The starting design was an antibody Fv that lay across the helices of a DUF892 domain-containing protein from Bradyrhizobium, using both its heavy chain (HC) and its light chain (LC). All structures and binding effects were computed with a model, not measured.

Target sequence: MKDMQAHLERLRNEAEECELISKLATNATKKALFAKLAEHHRALVKEVEGAVASCSPSPSDDRVASEREGSPDA

Starting design: VH: QVQLQQSGPRLVRPSQTLSLTCAISGDSDEDKFYLLSWIRQSPSRGLEWLGRTYEFTSRGNKYAVSVESRITVNPDTSRNQFTLQLNSVTPEDTALYYCARSLVTIRTDPFFEYWGQGTLVTVSS VL: QSALTQPASVSGSPGQSITISCTGTSSDVGFGDYVHWYQQHPDKAPKVLLYEVSKRGSGVSSRFSGSKSGNTASLTISGLQAEDQADYHCQSGYLLSSRVFGGGTKLTVL

Computed backbone of the complex, before any changes:
């Protein structure tokens, strides 16, 4: 429970930073990159929030931080 | 080909500020996005990541907890450079300092692809 | 924030395989941080060897492979050659987060 709360906060901080950098970037390609990264992290936060709310014993099925879609298979 | 060229003083007195500059040449793809980092190496502590900046802003900079009260990293987009300032140095800050660059993409976690040549900075009375 | 643990040294003879470990915690390597590996010859800057655990950098021989299980990432060098004698560093992190290096491993080729 505590470990999942800490990881959830870390993922939220990454999403917020991606959103900030997207706003600060003036190049359209860079803005789009960080907006997409923010979107991906917001989706991951929702999945982990669901796991925490259900008090799941392990979020291993939702450990996107270690295996972002396509990694290590990417 | 990309080159990172470091410059700055090699001897610094205790309590003063260590300042280094890293100039980047050979790559100017405006559609790619980079993180610019400082890393140091000593025999006793090995490689130590110090912090990083975005190429266009220092907002959102991250620093290692061990130095975060003393460190500043700033980009200089107009000169394609970035700098390190480490305040209030002690002999324990004696190390070989590297700058490095990482590419940010949607698919790949950033890693340190290009490194500067290294600058040995000695902090001594 | 915790340093990654690597053995201080390993050795092997030409032609042998060796493995270098890099151990973090359930909060970083075990949770989902990526692990990257760098090779460093004397008086040279490090050079990326593997990224994202097992992907080889440009020009890196298939003799170098990587894996991760639990809190530990591993670098394996097969068919050991004299030029593999170097320092090897692991490094963990995720996207825009802070980065952490291991203490480094000196590989001696006997």
């Amino acid at each position: 429970m505590k470990d999942m709360q800490a990881h959830l906060e870390r993922l939220r901080n990454e999403a917020e930073e991606c959103e900030l950098i997207s706003k600060l970037a003036t190049n359209a390609t860079k803005k789009a990159l960080f907006a997409k990264l923010a979107e991906h992290h917001r989706a991951l936060v929702k999945e982990v929030e669901g796991a925490v709310a259900s008090c799941s014993p392990s979020p291993s099925d939702d450990r996107v931080a270690s295996e972002r879609e396509g990694s290590p298979d990417a | 080909q990309v080159q990172l060229q470091q410059s700055g003083p090699r001897l610094v007195r205790p309590s003063q500020t260590l300042s280094l500059t890293c100039a980047i040449s050979g790559d100017s793809d405006e559609d790619k996005f980079y993180l610019l980092s400082w890393i140091r190496q000593s025999p006793s502590r090995g490689l130590e990541w110090l912090g990083r900046t975005y190429e266009f802003t220092s907002r959102g900079n991250k620093y290692a907890v061990s130095v975060e009260s003393r460190i500043t990293v700033n980009p200089d987009t107009s000169r394609n450079q970035f700098t390190l300032q480490l305040n209030s140095v002690t002999p324990e800050d004696t190390a070989l300092y590297y700058c490095a660059r990482s590419l940010v993409t949607i698919r790949t976690d950033p890693f340190f692809e290009y490194w500067g040549q290294g600058t040995l900075v000695t902090v001594s009375s | 924030q915790s340093a990654l643990t690597q053995p201080a040294s390993v050795s092997g003879s030409p032609g042998q395989s060796i493995t270098i470990s890099c151990t973090g915690t359930s909060s970083d390597v075990g949770f989902g941080d990526y692990v990257h590996w760098y090779q460093q010859h004397p008086d040279k800057a490090p050079k990326v060897l593997l990224y994202e655990v097992s992907k080889r950098g440009s020009g890196v021989s298939s003799r170098f492979s990587g894996s991760k299980s639990g809190n530990t990432a591993s670098l394996t060098i097969s068919g050991l050659q004299a030029e593999d004698q170097a320092d090897y560093h692991c490094q963990s992190g995720y996207l825009l987060s802070s980065r952490v290096f291991g203490g480094g491993t000196k590989l001696t080729v006997l």

Numbering is sequential along each chain, and residues without an HC or LC label belong to the target. HC Phe33, HC Tyr54 and HC Phe56 gathered around a hydrophobic patch at Ile21, with salt bridges to Glu17 and Lys30 alongside, while CDR-H3 reached Lys36, Leu37 and His40. CDR-L3 lay against Leu37 and His41 and held Glu14 through backbone hydrogen bonds, and LC Asp33 paired with Arg10.

## Candidate 1: LC Gly32Leu and Leu96Phe

LC Gly32 in CDR-L1 had no persistent target contact, whereas LC Leu96 in CDR-L3 touched Glu17 and Phe34 and hydrogen-bonded to Glu14 through its backbone. The pair was disfavored by the calculation, and the starting design remained the parent sequence. No reliable binding geometry emerged, and the loss could not be assigned to either mutation.

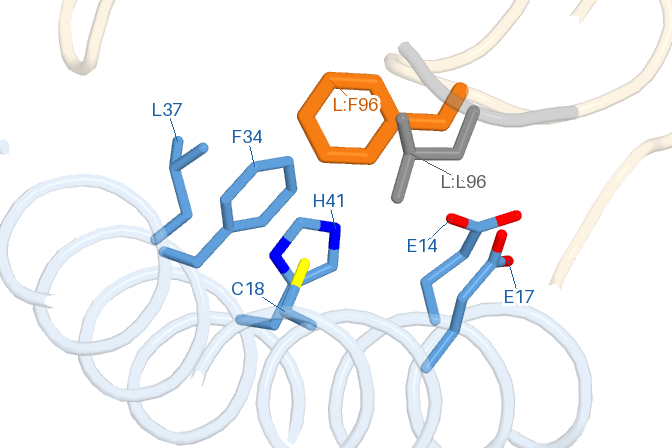
LC Leu96Phe is shown near Glu14, Glu17 and Phe34, with the old side chain gray, the new one orange and target residues blue. Each close-up shows one of several predicted models, with close polar atoms joined by dashes; some don't hold up in repeat predictions, and the text doesn't count them.

## Candidate 2: HC Ile106Gln

HC Ile106 in CDR-H3 rested against Lys36, Leu37 and His40. With glutamine, predicted affinity decreased. The model could not place this variant with confidence, but a polar amide probably made a poor cover for Leu37 and the aliphatic stem of Lys36.

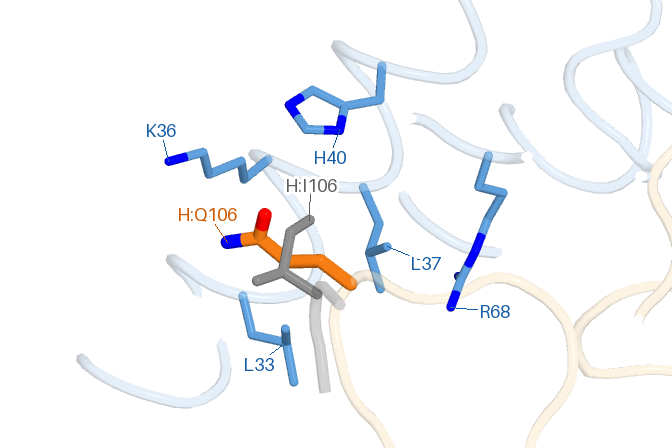
HC Ile106Gln is laid onto the parent's pose beside Lys36, Leu37 and His40.

## Candidate 3: LC Leu95Phe and Leu96Phe

Two adjacent CDR-L3 leucines became aromatic: LC Leu95, which touched Leu37 and His41, and LC Leu96, which touched Glu17 and Phe34. Predicted affinity was essentially unchanged, and the pair was not kept.

LC Phe95 retained the same partners, while LC Phe96 spread onto Glu14, Cys18 and Leu37. Elsewhere, HC Lys62 lost its salt bridges to Glu14 and Glu17, and LC Ser27 its backbone bond to Arg10, so gains and losses may have cancelled.

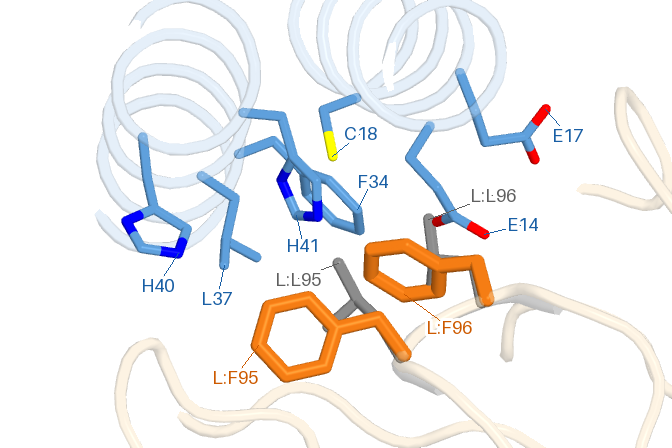
LC Leu95Phe and Leu96Phe appear with Glu14, Cys18, Phe34, Leu37 and His41.

## Candidate 4: HC Ile106Tyr

Tyrosine replaced the CDR-H3 isoleucine lying on Lys36, Leu37 and His40. The modelled interface improved greatly, and this became the parent sequence.

The ring met the same residues, probably covering that stretch of helix more fully than a compact, branched side chain could. HC Val104 also came onto Phe34 and LC Tyr94 onto Glu14. The HC Lys62 salt bridges disappeared, suggesting that they were dispensable.

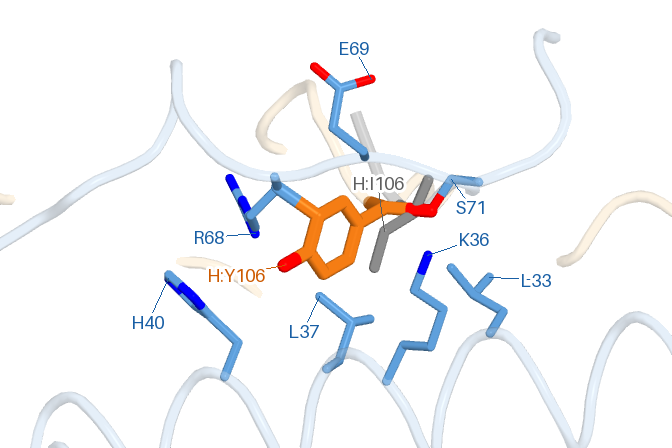
HC Ile106Tyr is drawn with Leu33, Lys36, Leu37 and His40.

## Candidate 5: LC Ser97Tyr

LC Ser97 in CDR-L3 made a backbone hydrogen bond to Glu14. Tyrosine there was predicted to destabilize the complex severely. There was no dependable structure to inspect, although a large ring might not fit where the main chain approached the target so closely.

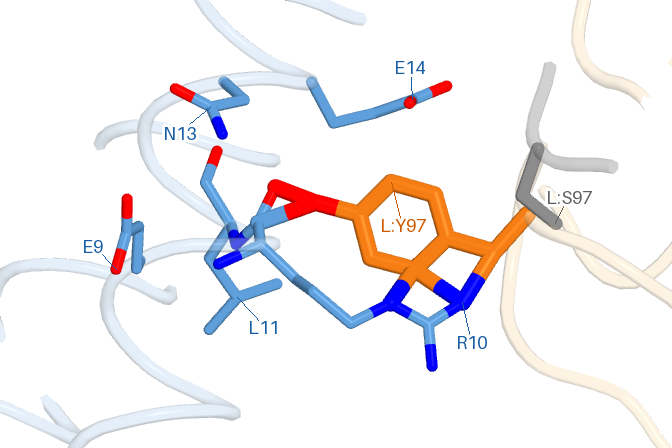
LC Ser97Tyr is shown near Arg10, Asn13 and Glu14.

## Candidate 6: LC Leu96Met

LC Leu96 sat against Glu17 and Phe34, its backbone bonded to Glu14. Methionine brought a predicted loss. It kept only the Phe34 contact, so the more flexible chain may have held the loop less well in its hydrogen-bonding position, despite being similarly hydrophobic.

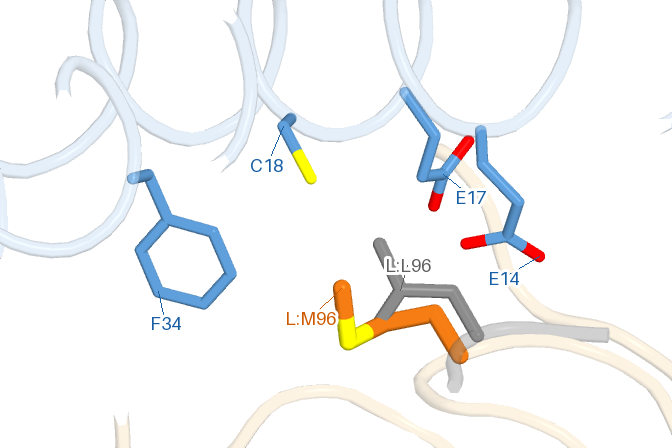
LC Leu96Met appears among Glu14, Glu17, Cys18 and Phe34.

## Candidate 7: HC Phe33Ile

In this parent, HC Phe33 of CDR-H1 contacted Ile21, Lys30 and Phe34. The modelled interface deteriorated with isoleucine.

The new side chain touched Lys30, Leu33 and Phe34 but missed Ile21. HC Glu30 also lost its backbone bond to Asn27, and HC Val104 left Phe34. The ring's reach was probably needed to span both helices.

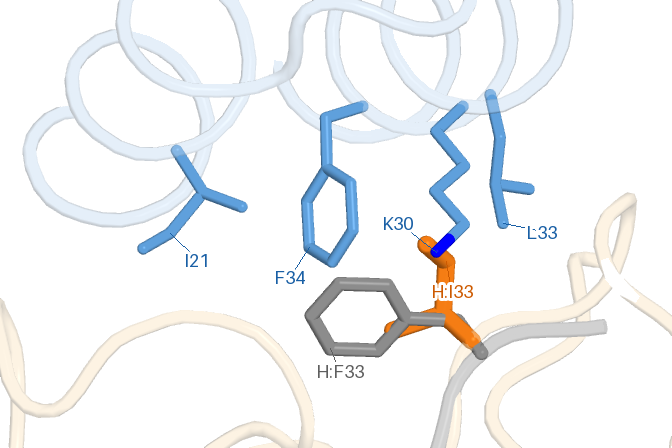
HC Phe33Ile is drawn with Ile21, Lys30, Leu33 and Phe34.

## Candidate 8: LC Ser97Thr

This mutation added a methyl group to the serine whose backbone bonded to Glu14. It was strongly disfavored by the calculation, which left the binding geometry uncertain. Since threonine and tyrosine both retained a hydroxyl, the likelier problem was limited room, with even a beta branch enough to disturb the loop.

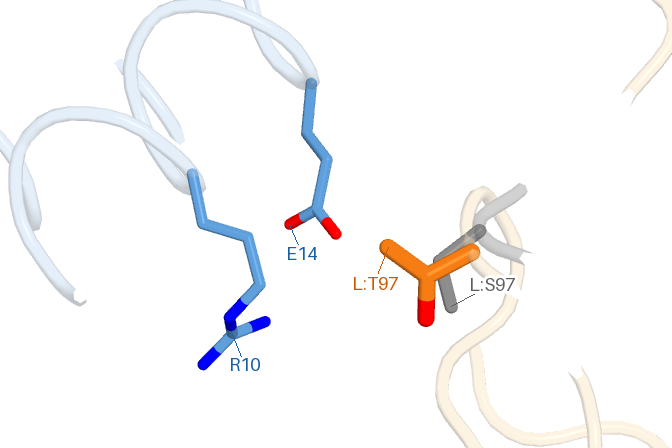
LC Ser97Thr is shown beside Arg10 and Glu14.

## Candidate 9: LC Leu95Phe

LC Leu95, which now touched only Leu37, was changed to phenylalanine on its own. Predicted affinity increased, and the mutation joined HC Tyr106 in the parent sequence.

The ring reached Glu14, Cys18, Leu37 and His41, apparently filling the groove between the helices better than leucine. LC Ser97 gained a further hydrogen bond to Glu14, although LC Leu96 lost contact with Phe34.

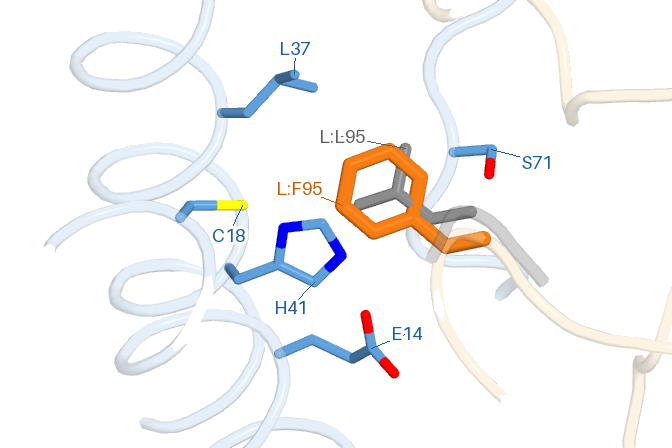
LC Leu95Phe appears with Glu14, Cys18, Leu37 and His41.

## Candidate 10: HC Tyr106Ile and Arg107Asp

HC Tyr106 covered Lys36, Leu37 and His40, while its CDR-H3 neighbor HC Arg107 had no lasting target partner. Changing both left predicted affinity about level, and the parent sequence stood.

Isoleucine no longer reached His40, and aspartate made no stable contact. Given the earlier preference for tyrosine, the aspartate may have offset a loss, though this pair could not establish that.

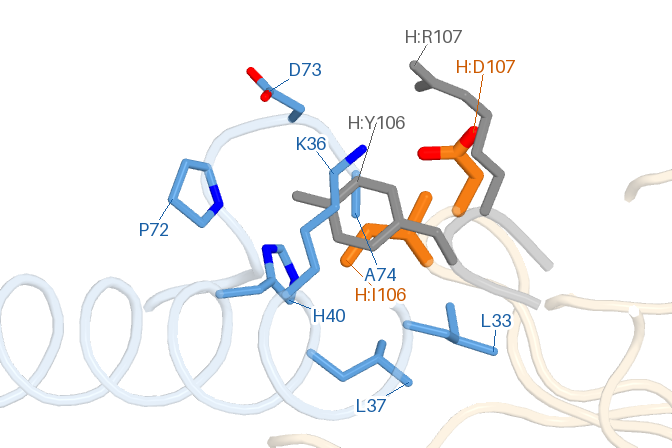
HC Tyr106Ile and Arg107Asp are drawn with Lys36, Leu37, His40 and Asp73.

## Candidate 11: HC Lys32Leu

HC Lys32 in CDR-H1 only grazed Lys30. The calculation was indifferent to leucine, so the parent sequence was retained. The new side chain was just as peripheral, which probably explained why removing a positive charge near another lysine mattered little.

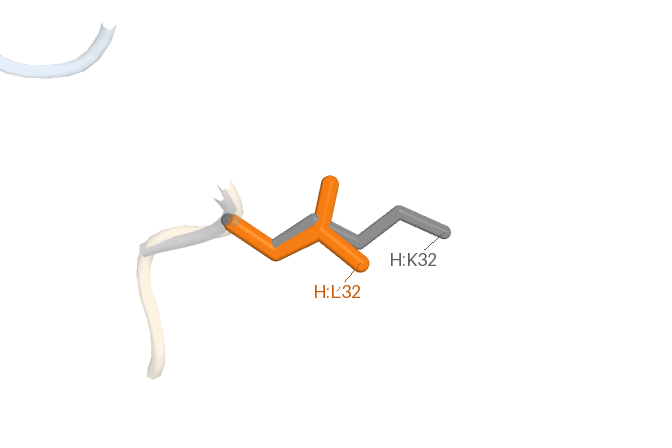
HC Lys32Leu is shown with no target residue close enough to draw.

## Candidate 12: HC Arg107Phe

An aromatic ring replaced HC Arg107, which had no regular contact with the target. There was no appreciable predicted gain or loss, and the mutation was not carried forward. Phenylalanine found no steady partner either, so its hydrophobic surface presumably went unused.

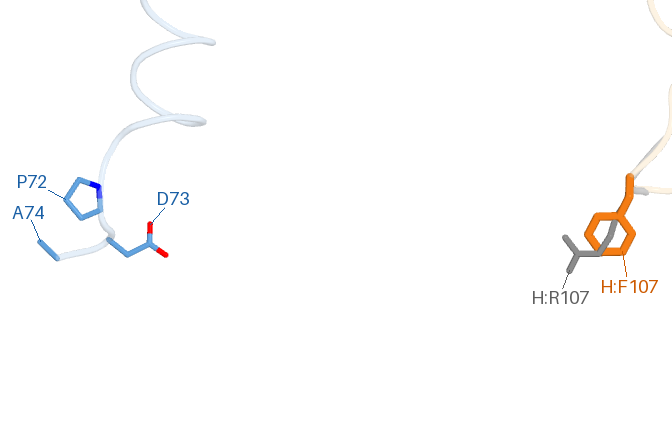
HC Arg107Phe appears near Pro72, Asp73 and Ala74.

## Candidate 13: HC Tyr106Ile and Phe111Tyr

The tyrosine on Lys36, Leu37 and His40 reverted to isoleucine, and HC Phe111, a CDR-H3 residue without sustained target contact, gained a hydroxyl. Together they were predicted to destabilize the complex.

Isoleucine again missed His40, HC Tyr111 stayed unengaged, and HC Asp31 lost a hydrogen bond to Asn27. Removing the HC Tyr106 ring was the likelier cause in light of candidate 4, but HC Phe111Tyr was never assessed alone.

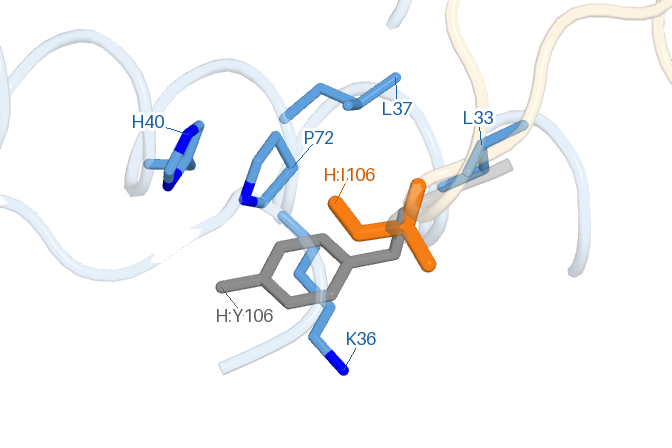
HC Tyr106Ile is shown with Leu33, Lys36, Leu37 and His40.

## Candidate 14: HC Lys32Leu and Arg107Asp

Two basic residues were replaced together: HC Lys32, which brushed Lys30, and HC Arg107, which held no target residue. The combination was favored by the calculation, and both mutations entered the parent sequence.

The contacts were unchanged and did not explain the gain. Candidates 10 and 11 hinted that the aspartate mattered, perhaps through long-range electrostatics or loop conformation, but a joint effect remained possible.

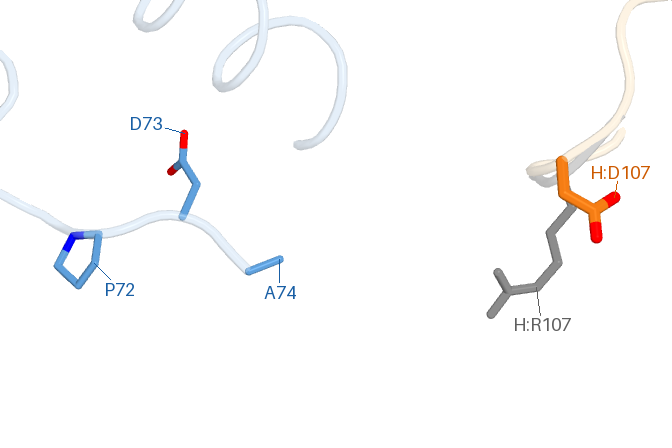
HC Arg107Asp is drawn near Pro72, Asp73 and Ala74.

## Candidate 15: LC Leu96Trp

LC Leu96 now leaned on Glu17 and kept its backbone bond to Glu14. With tryptophan, predicted affinity decreased sharply. The model settled on no trustworthy arrangement, and the indole may have been too bulky to sit beside LC Phe95 without displacing the loop.

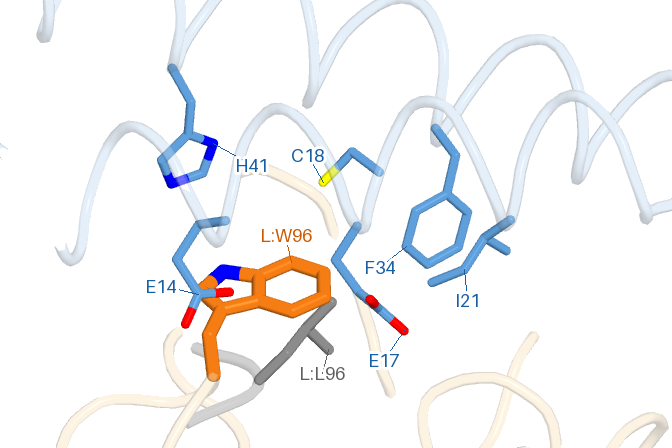
LC Leu96Trp is laid onto the parent's pose among Glu14, Glu17, Ile21 and Phe34.

## Candidate 16: LC Leu96Phe

The same leucine, in contact with Glu17 and Glu14, became phenylalanine. The result was a large predicted loss.

The backbone bond survived and the ring touched Glu14, Glu17, Cys18, Phe34 and Leu37. However, LC Phe95 came off Glu14, HC Val104 came off Phe34, and LC Ser26 lost its hydrogen bond to Asp3. The ring seemed to gain contacts at the expense of other residues. Adjacent phenylalanines had been neutral relative to two leucines in candidate 3, so the cost may have depended on the surrounding sequence.

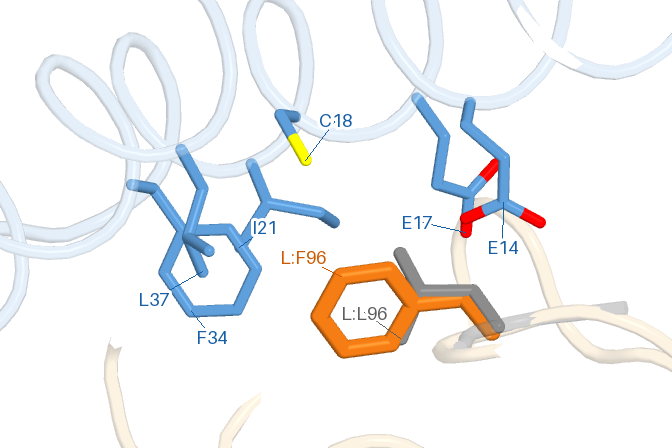
LC Leu96Phe appears with Glu14, Glu17, Cys18, Phe34 and Leu37.

## Candidate 17: LC Tyr94Asn

LC Tyr94 in CDR-L3 lay against Arg10, Leu11, Glu14 and His41, and hydrogen-bonded to the histidine. The modelled interface deteriorated markedly with asparagine.

Only its Arg10 contact remained, and LC Leu96 and LC Ser97 both lost their backbone bonds to Glu14. New CDR-H2 contacts with Glu17, Leu20 and Phe34 did not compensate. The tyrosine probably braced the whole loop as well as supplying its own packing.

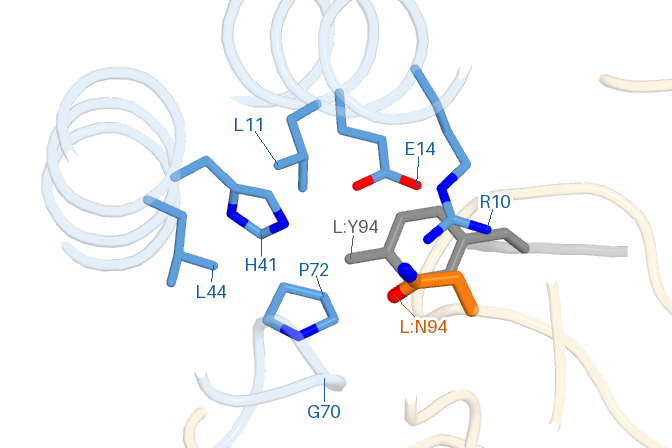
LC Tyr94Asn is shown with Arg10, Leu11, Glu14 and His41.

## The resulting design and the target's preferences

Candidate 14 ranked best overall, with a large predicted gain over the start and a confidently modelled interface. It carried HC Lys32Leu, HC Ile106Tyr, HC Arg107Asp and LC Leu95Phe.

Final design: VH: QVQLQQSGPRLVRPSQTLSLTCAISGDSDEDLFYLLSWIRQSPSRGLEWLGRTYEFTSRGNKYAVSVESRITVNPDTSRNQFTLQLNSVTPEDTALYYCARSLVTYDTDPFFEYWGQGTLVTVSS VL: QSALTQPASVSGSPGQSITISCTGTSSDVGFGDYVHWYQQHPDKAPKVLLYEVSKRGSGVSSRFSGSKSGNTASLTISGLQAEDQADYHCQSGYFLSSRVFGGGTKLTVL

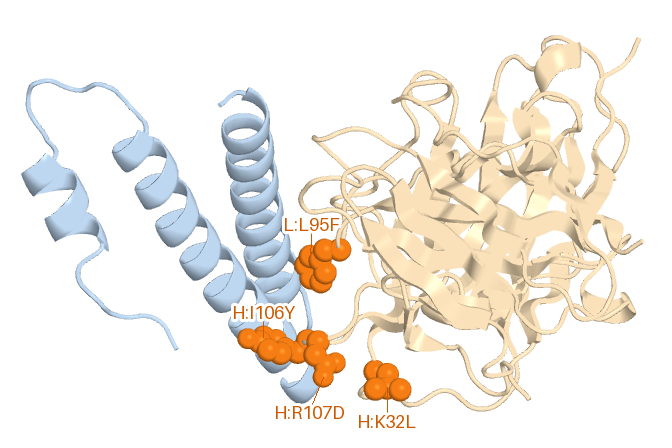
The final complex is shown with the target pale blue, the binder pale orange and the side chains that differ from the start as orange spheres.

The predictions favored aromatic side chains at particular places along the target's helices: HC Tyr106 over Lys36, Leu37 and His40, HC Phe33 spanning Ile21 and Phe34, LC Phe95 between Cys18 and Leu37, and LC Tyr94 linking Leu11 and His41. Each outranked the smaller alternatives in single-mutation comparisons.

Around Glu14, they favored a closely fitting CDR-L3 with its backbone hydrogen bonds intact, leucine at LC 96 and a small serine at LC 97. The changes to avoid were methionine or an aromatic ring at LC 96, a branch or ring at LC 97, and polar amides at HC 106 or LC 94. At the periphery, HC Leu32 with HC Asp107 was preferred to the original basic pair, although no direct contact accounted for it.